Client: What surface does this antibody Fv cover on its target, a YlxR domain-containing protein from Bacillota?

The target sequence is: MKTKKVPMRMCLSCRTMKPKKDLIRIVLSQDNKVLMDLTGKKNGRGAYICDDLECFLKAKKSRNIERTFSVVNDDIIYNDLEEYINRKR

The starting Fv is: VH: EVQLVQSGAEVKKPGSSVKVSCKASGGIFSDQNFSWVRQAPGQGLEWMGVIFPSVGKANYAQKFQGRVTITADESTSTAYMELSSLRSEDTAVYYCARVTPNFTYLDSWGQGTLVTVSS VL: NFMLTQPHSVSESPGKTVTISCTRSSGTYDDNKVQWYQQRPGSAPTTVIYENSQRPSGVPDRFSGSIDSSSNSASLTISGLKTEDEADYYCQSNGDDGNEWVFGGGTKLTVL

This is the structural model for those sequences.
């Protein structure tokens, strides 16, 4: 039986493959700003993180996003991610 | 600046195993991820797998599942690839390469290790 | 699984422009980006394009990458060809499982 395969991506923190739709995409824009990409369509280098607090806290503690994009970060992306992840509470 | 220096060439008999090393210098070793890619003589590139040392996890290409083991030793800053049950078709240059954190491309390559499998 | 198909060889004169294609048999480059690697004879590969069109630091801007969704194809374009560009070029992408890395068969570029 042939089924449509769901695009899978690796979470930056846990290194587990998950459906792209279950992950939060973050991008480095051409302006060297790190942004959440809720549409999946923003131009730039992308990375993915689980929509869950444990993976977010690991990324924040380890500074995974800065290492991924080789940027000096001012914590805006971490605040935005935390707010978004906590929207379900 | 990250440099990847691999172990020397090896000649192996069919049915045996080979373990190739890849010493990384520069940066924090456990923050880096390493893939292995091979190239048979006159042929193209073939991805074998990856190690993520910070979480102790390795992923393998389906073709090599069951024959390849990829490991890392933080104390020596060295990644390893072991290929078992060698056949003549496994004769190739084996490269280690650093994988970008988002698992999209290889941004630094080792010099390659020739493994020759012959009777 | 899927395949990436490249022409076996291309050739062009110094100073001219060449395009090397890479056609994906299934899935899209919107979902699974293409990378391009250059391998000169006797050397390890180096990355010249990642994520469809991005250049690593140090790669000249005469190297460019693009995709065409209608033909499900990627292109590496090299303008102002130099004799040092003579090499094998490989495209690479991931499968929909996000894990498998697949390389194209390679294209030998000859600069005449």
């Amino acid at each position: 039986m042939k089924t449509k395969k769901v695009p899978m991506r690796m979470c930056l923190s846990c290194r587990t493959m998950k459906p792209k739709k279950d992950l939060i995409r973050i991008v480095l824009s051409q302006d060297n700003k790190v942004l959440m990409d809720l549409t999946g369509k923003k131009n730039g280098r992308g990375a993915y993180i689980c929509d869950d607090l444990e993976c977010f806290l690991k990324a924040k503690k380890s500074r995974n996003i800065e290492r991924t994009f080789s940027v000096v970060n001012d914590d805006i992306i971490y605040n935005d991610l935390e707010e978004y992840i906590n929207r379900k509470r | 600046e990250v440099q990847l220096v691999q172990s020397g060439a090896e000649v192996k008999k069919p049915g045996s195993s080979v373990k190739v090393s890849c010493k990384a210098s520069g940066g924090i070793f456990s923050d880096q991820n390493f893939s292995w890619v091979r190239q048979a003589p006159g042929q193209g590139l073939e991805w074998m797998g990856v190690i993520f040392p910070s979480v102790g996890k390795a992923n393998y290409a389906q073709k090599f599942q069951g024959r390849v083991t990829i490991t890392a030793d933080e104390s020596t800053s060295t990644a390893y690839m072991e290929l078992s049950s060698l056949r003549s078709e496994d004769t190739a240059v084996y490269y280690c390469a650093r994988v970008t954190p988002n698992f999209t491309y290889l941004d630094s390559w080792g010099q390659g290790t020739l493994v020759t499998v012959s009777s | 699984n899927f395949m990436l198909t490249q022409p076996h060889s291309v050739s062009e004169s110094p100073g001219k422009t060449v395009t090397i294609s890479c056609t994906r048999s299934s899935g899209t480059y919107d979902d699974n980006k293409v990378q391009w690697y250059q391998q000169r004879p006797g050397s390890a590969p180096t990355t010249v394009i990642y994520e469809n069109s991005q250049r690593p630091s140090g790669v000249p801007d005469r190297f460019s990458g693009s995709i065409d969704s209608s033909s499900n194809s990627a292109s590496l374009t090299i303008s102002g060809l130099k004799t040092e560009d003579e090499a094998d070029y490989y495209c690479q992408s991931n499968g929909d499982d996000g894990n498998e890395w697949v390389f194209g068969g390679g294209t030998k570029l000859t600069v005449l």

Consultant: It covers a patch rich in arginine and methionine. The heavy chain loops meet the target's M10, R15, M17, G46 and A47, along with R67 and T68 on a helix. The light chain reaches the target's M8, R9, M17 and R45. Numbering runs sequentially along each chain and follows no antibody scheme. All structures and outcomes here are computed rather than measured, reflecting how a model judges each variant's interface.

Client: With the starting Fv as the baseline, what is the impact of light Q54Y on binding strength?

Consultant: Predicted binding strength increases greatly. Light Q54, in CDR-L2, has no steady contact with the target, whereas tyrosine rests against the target's R45. An aromatic ring offers a broad face to an arginine, which plausibly explains the gain. Heavy D31 also picks up a backbone hydrogen bond with the target's R67. This design becomes the baseline.

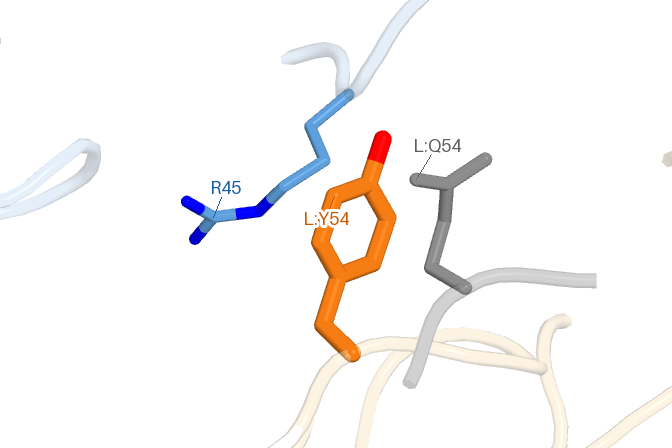
Light Q54Y beside target R45, with the old side chain in gray, the new one in orange and the target's residues in blue. The close-ups each come from a single predicted structure, whose polar contacts are dashed; the description keeps to bonds found in a majority of the models.

Client: Does light G98M make this a better or a worse binder?

Consultant: A far worse binder, by prediction. Light G98, in CDR-L3, only grazes the target's M8 and M17. Methionine settles against M17, but heavy D31, P101 and N102 lose contacts with the target's R67 and T68. The added bulk, or the loss of glycine's flexibility, may disturb the fit across the interface. The baseline keeps glycine.

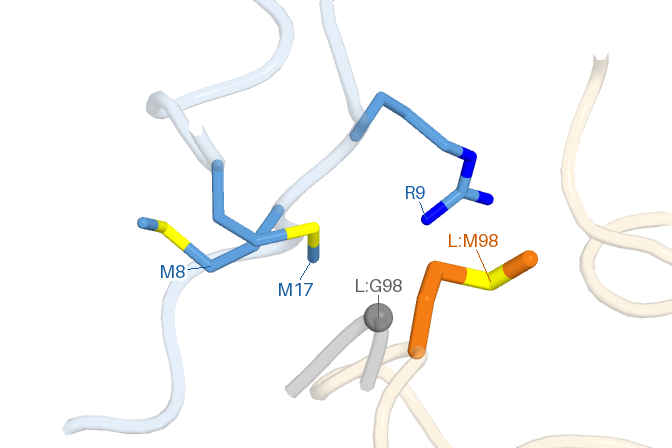
Light G98M with target M8, R9 and M17.

Client: If the baseline acquires heavy N33D, which way does binding move?

Consultant: Upward, the model predicts. Heavy N33, in CDR-H1, hardly reaches the target's R15, while aspartate, similar in size but negatively charged, forms a salt bridge with it. That pairing seems to outweigh several costs: light K33 comes near the like charge of target R9, light D31 loses a salt bridge with target K20, and heavy D31 and F103 lose packing against target R67 and M17, respectively. The change is carried forward.

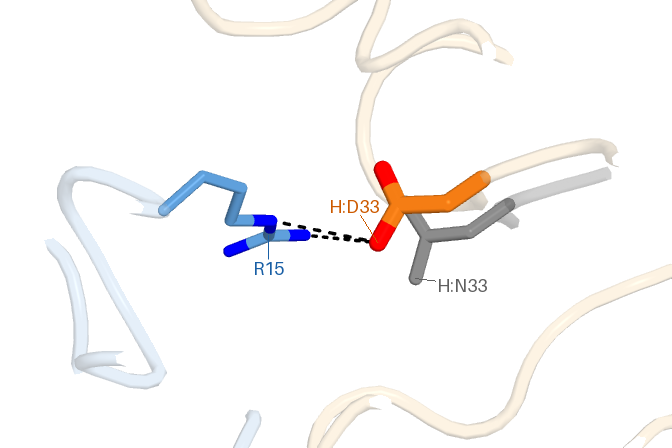
Heavy N33D with target R15.

Client: How does light Y50L affect binding strength?

Consultant: Computed binding strength increases. This framework position lies against the target's R45 with either side chain. The new contacts appear elsewhere, heavy D31 with target S62 and heavy P101 with target N64, so the smaller leucine may let the Fv sit closer to the helix. It joins the baseline.

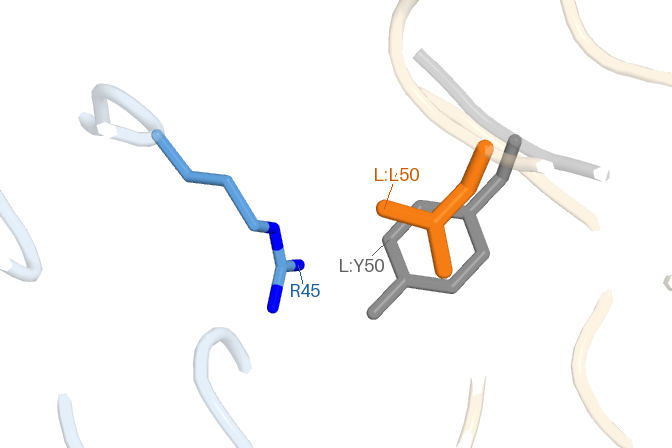
Light Y50L with target R45.

Client: Could you assess whether light Y54W gives a better or a worse binder?

Consultant: Neither; it is predicted to stay comparable. Tryptophan keeps tyrosine's contact with the target's R45 and extends to its Q30 and G44, while heavy D31 gains a hydrogen bond to target S62. The extra contacts bring no clear benefit, suggesting that one ring already does the useful work. Tyrosine stays.

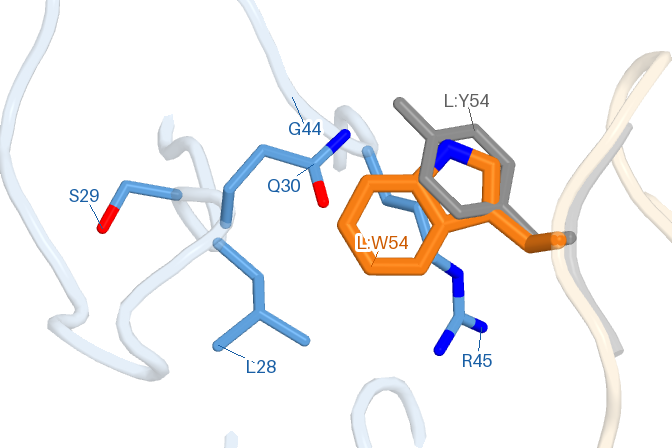
Light Y54W with target Q30, G44 and R45.

Client: Suppose the baseline takes on heavy F103P. Where does binding go?

Consultant: Downward, in the prediction. Heavy F103, in CDR-H3, leans on the target's M10, whereas proline only skims M10 and M17. The pose shifts: heavy F52 comes off target R15, and heavy D31 trades its S62 contact and R67 backbone hydrogen bond for a salt bridge with R67. The ring probably helps seat the Fv, and it is retained.

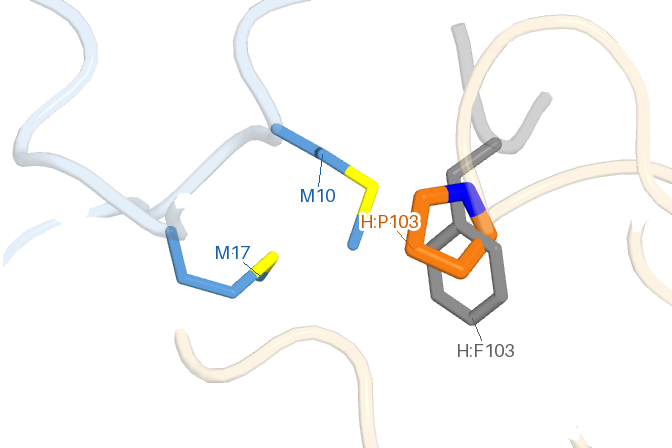
Heavy F103P with target M10 and M17, the old binder laid onto the new pose.

Client: What does light D31N do to binding strength?

Consultant: Modelled binding strength is essentially unaffected. In CDR-L1, both residues touch the target's P7 and make a backbone hydrogen bond with its R9. Neither contact appears to need the negative charge. The baseline keeps aspartate.

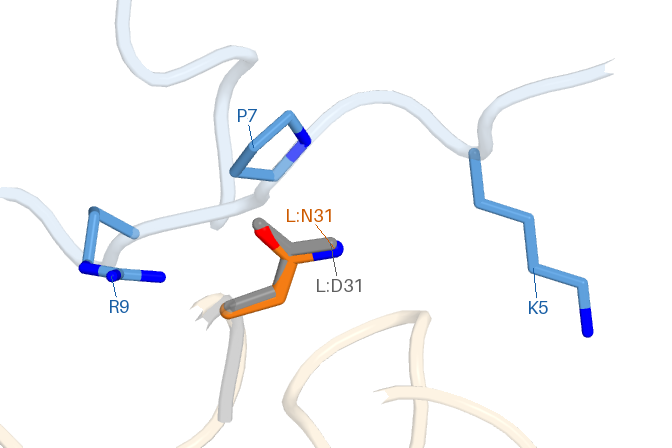
Light D31N with target K5, P7 and R9.

Client: Is the binder better or worse with heavy K57T?

Consultant: Neither; it is expected to bind about as well. Heavy K57, in CDR-H2, donates a hydrogen bond to the backbone of target R15, and the shorter threonine makes no lasting contact. That bond seems to be worth little, perhaps because tethering a flexible lysine has its own cost. The baseline is unchanged.

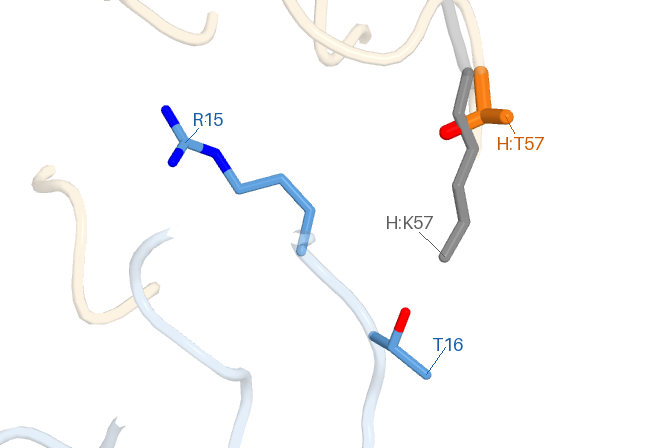
Heavy K57T with target R15 and T16.

Client: In which direction would heavy F103V move binding?

Consultant: Sharply downward, the model says. Valine still touches the target's M10, but the pose shifts much as it does with proline. Heavy F52 loses target R15, and heavy D31 loses target S62 and the backbone hydrogen bond with R67. New contacts, including a hydrogen bond from heavy S54 to target R15, do not compensate. A small hydrophobic side chain apparently cannot stand in for the ring, so phenylalanine stays.

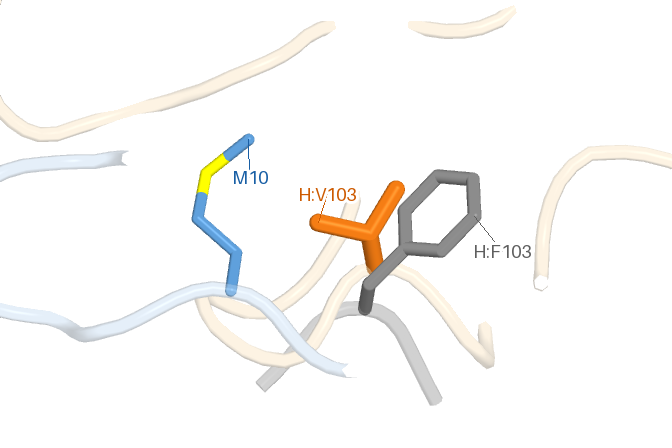
Heavy F103V with target M10, the old binder laid onto the new pose.

Client: What is the impact of light Y54Q?

Consultant: Predicted binding strength decreases. This restores the starting glutamine, which in the present baseline does lie against the target's R45, as tyrosine does. Merely reaching the arginine therefore seems insufficient, and an aromatic face is probably the better partner. Tyrosine is kept.

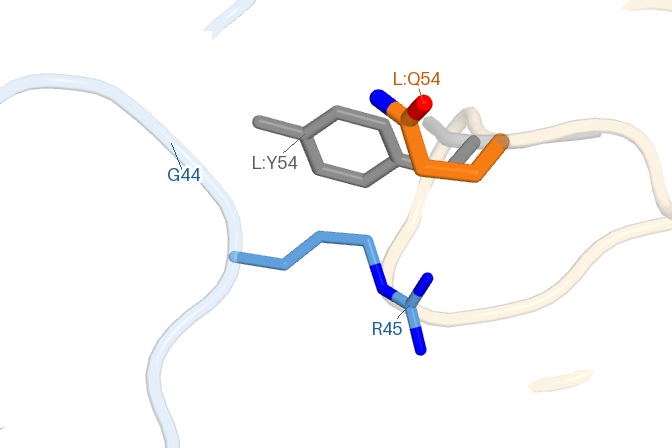
Light Y54Q with target G44 and R45.

Client: Does heavy N102P turn this into a better or a worse binder?

Consultant: A much worse one, as modelled. Heavy N102, in CDR-H3, sits against the target's T68, while proline meets its G46 and Y48 in a shifted pose. Heavy P101 and F103 gain contact with target L12, but heavy V55 loses target C14, and heavy D31 again swaps its S62 contact and R67 backbone bond for a salt bridge. Proline's rigid backbone may reshape the loop. The change is dropped.

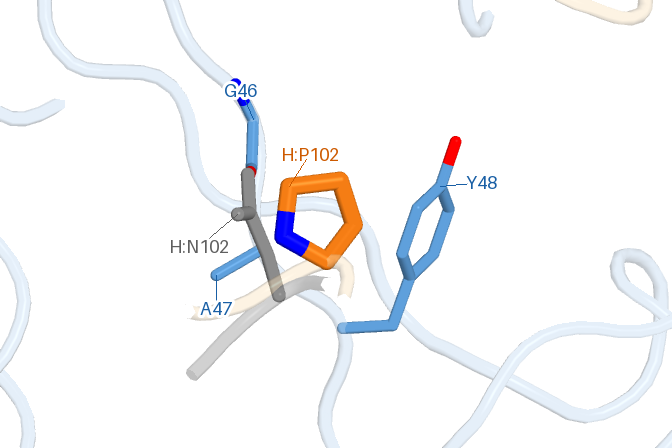
Heavy N102P with target G46, A47 and Y48, the old binder laid onto the new pose.

Client: If the baseline acquires heavy N102A, where does binding head?

Consultant: Downward, by prediction. Alanine only brushes the target's M10, L12 and T68, giving up asparagine's firmer contact with T68, and heavy D31 loses target S62. Since alanine lacks proline's backbone constraint, the asparagine side chain itself probably contributes. It remains in the baseline.

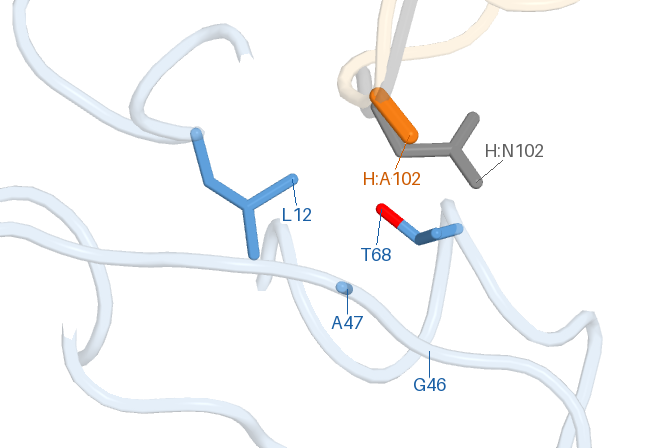
Heavy N102A with target L12, G46, A47 and T68.

Client: How does binding strength respond to light N99T?

Consultant: Computed binding strength is about the same. Light N99, in CDR-L3, makes only glancing contact with the target's M10 and M17 in this baseline, and threonine does so with M17 alone. There seems to be little at stake between these small polar residues. Asparagine stays.

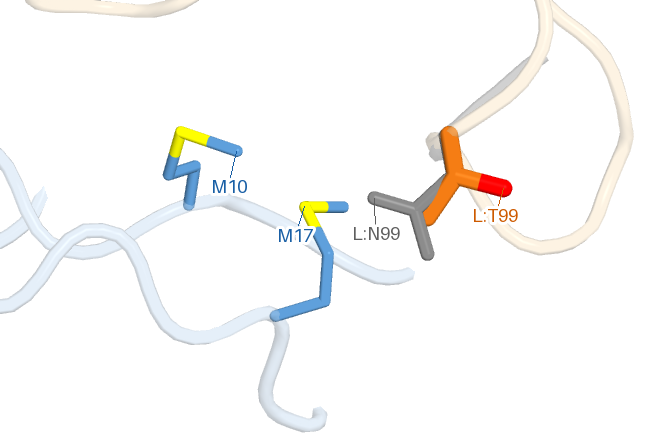
Light N99T with target M10 and M17.

Client: Would heavy P101V give a better or a worse binder?

Consultant: A worse binder is predicted. Heavy P101, in CDR-H3, nestles against the target's N64, R67 and T68. Valine keeps R67 and T68 and adds target L12 and a backbone hydrogen bond with R15, but loses N64. Heavy D31 also moves its packing from target S62 to R67. Proline may hold the loop in a shape that better matches the helix, and it is kept.

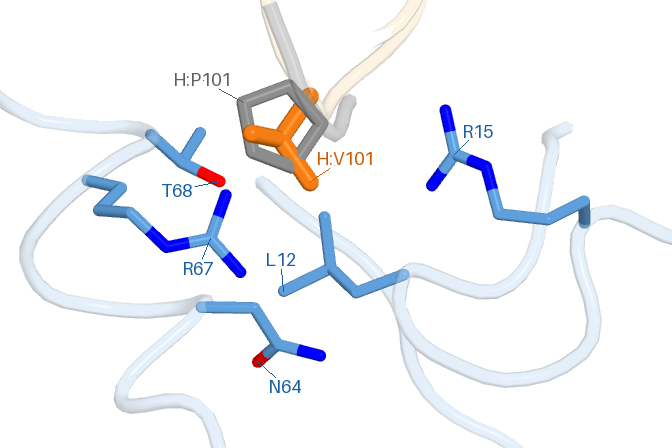
Heavy P101V with target L12, R15, N64, R67 and T68.

Client: With heavy F103Y added to the baseline, which way does binding move?

Consultant: Probably nowhere; the prediction stays flat. Tyrosine lies against the target's M10 just as phenylalanine does. Taken with proline and valine, this suggests that the aromatic ring is what counts and the hydroxyl is simply tolerated. The baseline keeps phenylalanine.

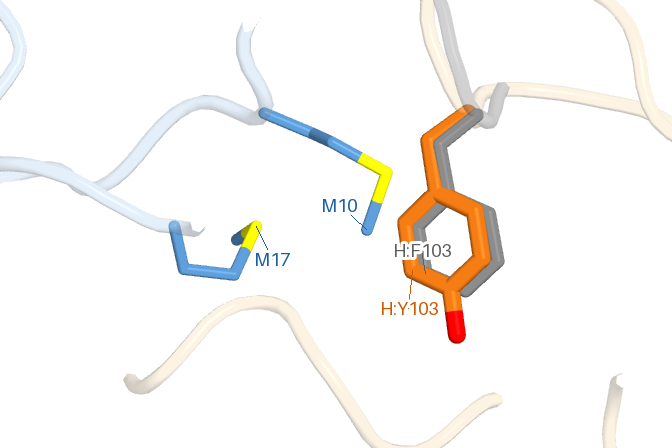
Heavy F103Y with target M10 and M17.

Client: Which design ranks highest overall?

Consultant: The one carrying light Q54Y + heavy N33D + light Y50L. It is predicted to bind far better than the start, and its interface is modelled with confidence.

Its sequence is: VH: EVQLVQSGAEVKKPGSSVKVSCKASGGIFSDQDFSWVRQAPGQGLEWMGVIFPSVGKANYAQKFQGRVTITADESTSTAYMELSSLRSEDTAVYYCARVTPNFTYLDSWGQGTLVTVSS VL: NFMLTQPHSVSESPGKTVTISCTRSSGTYDDNKVQWYQQRPGSAPTTVILENSYRPSGVPDRFSGSIDSSSNSASLTISGLKTEDEADYYCQSNGDDGNEWVFGGGTKLTVL

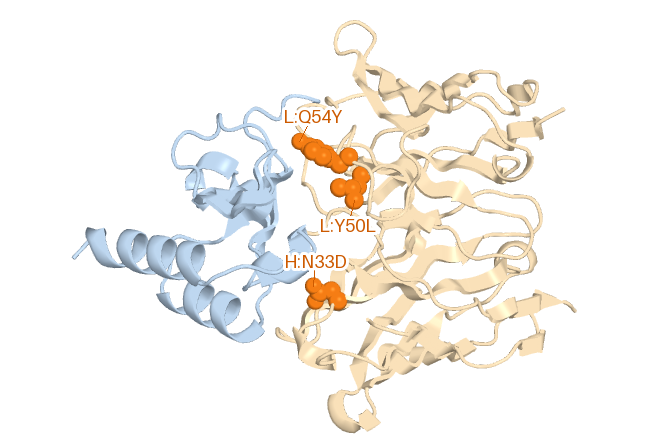
The whole final complex, with the target in pale blue, the binder in pale orange and the side chains that differ from the start as orange spheres.

Client: So what does this target want from a binder?

Consultant: The predictions favor giving its arginines both an acidic partner and a surface to lie on. Target R15 pairs with aspartate at heavy 33 and rests against heavy F52 and V55. Target R45 pairs with light E51 and does best with an aromatic ring at light 54 and leucine rather than tyrosine at light 50. In CDR-H3, they favor proline at heavy 101 and asparagine at heavy 102 against the target's helix, and phenylalanine or tyrosine at heavy 103 against its M10. Light 31, light 99 and heavy 57 each tolerate the one polar replacement tried.

The predictions argue against methionine in place of light G98, glutamine at light 54, removing the ring at heavy 103, and the replacements tried at heavy 101 and 102. Most of those designs weaken contacts with the target's helix from S62 to T68, so a new local contact is best judged by what it costs across the rest of the interface.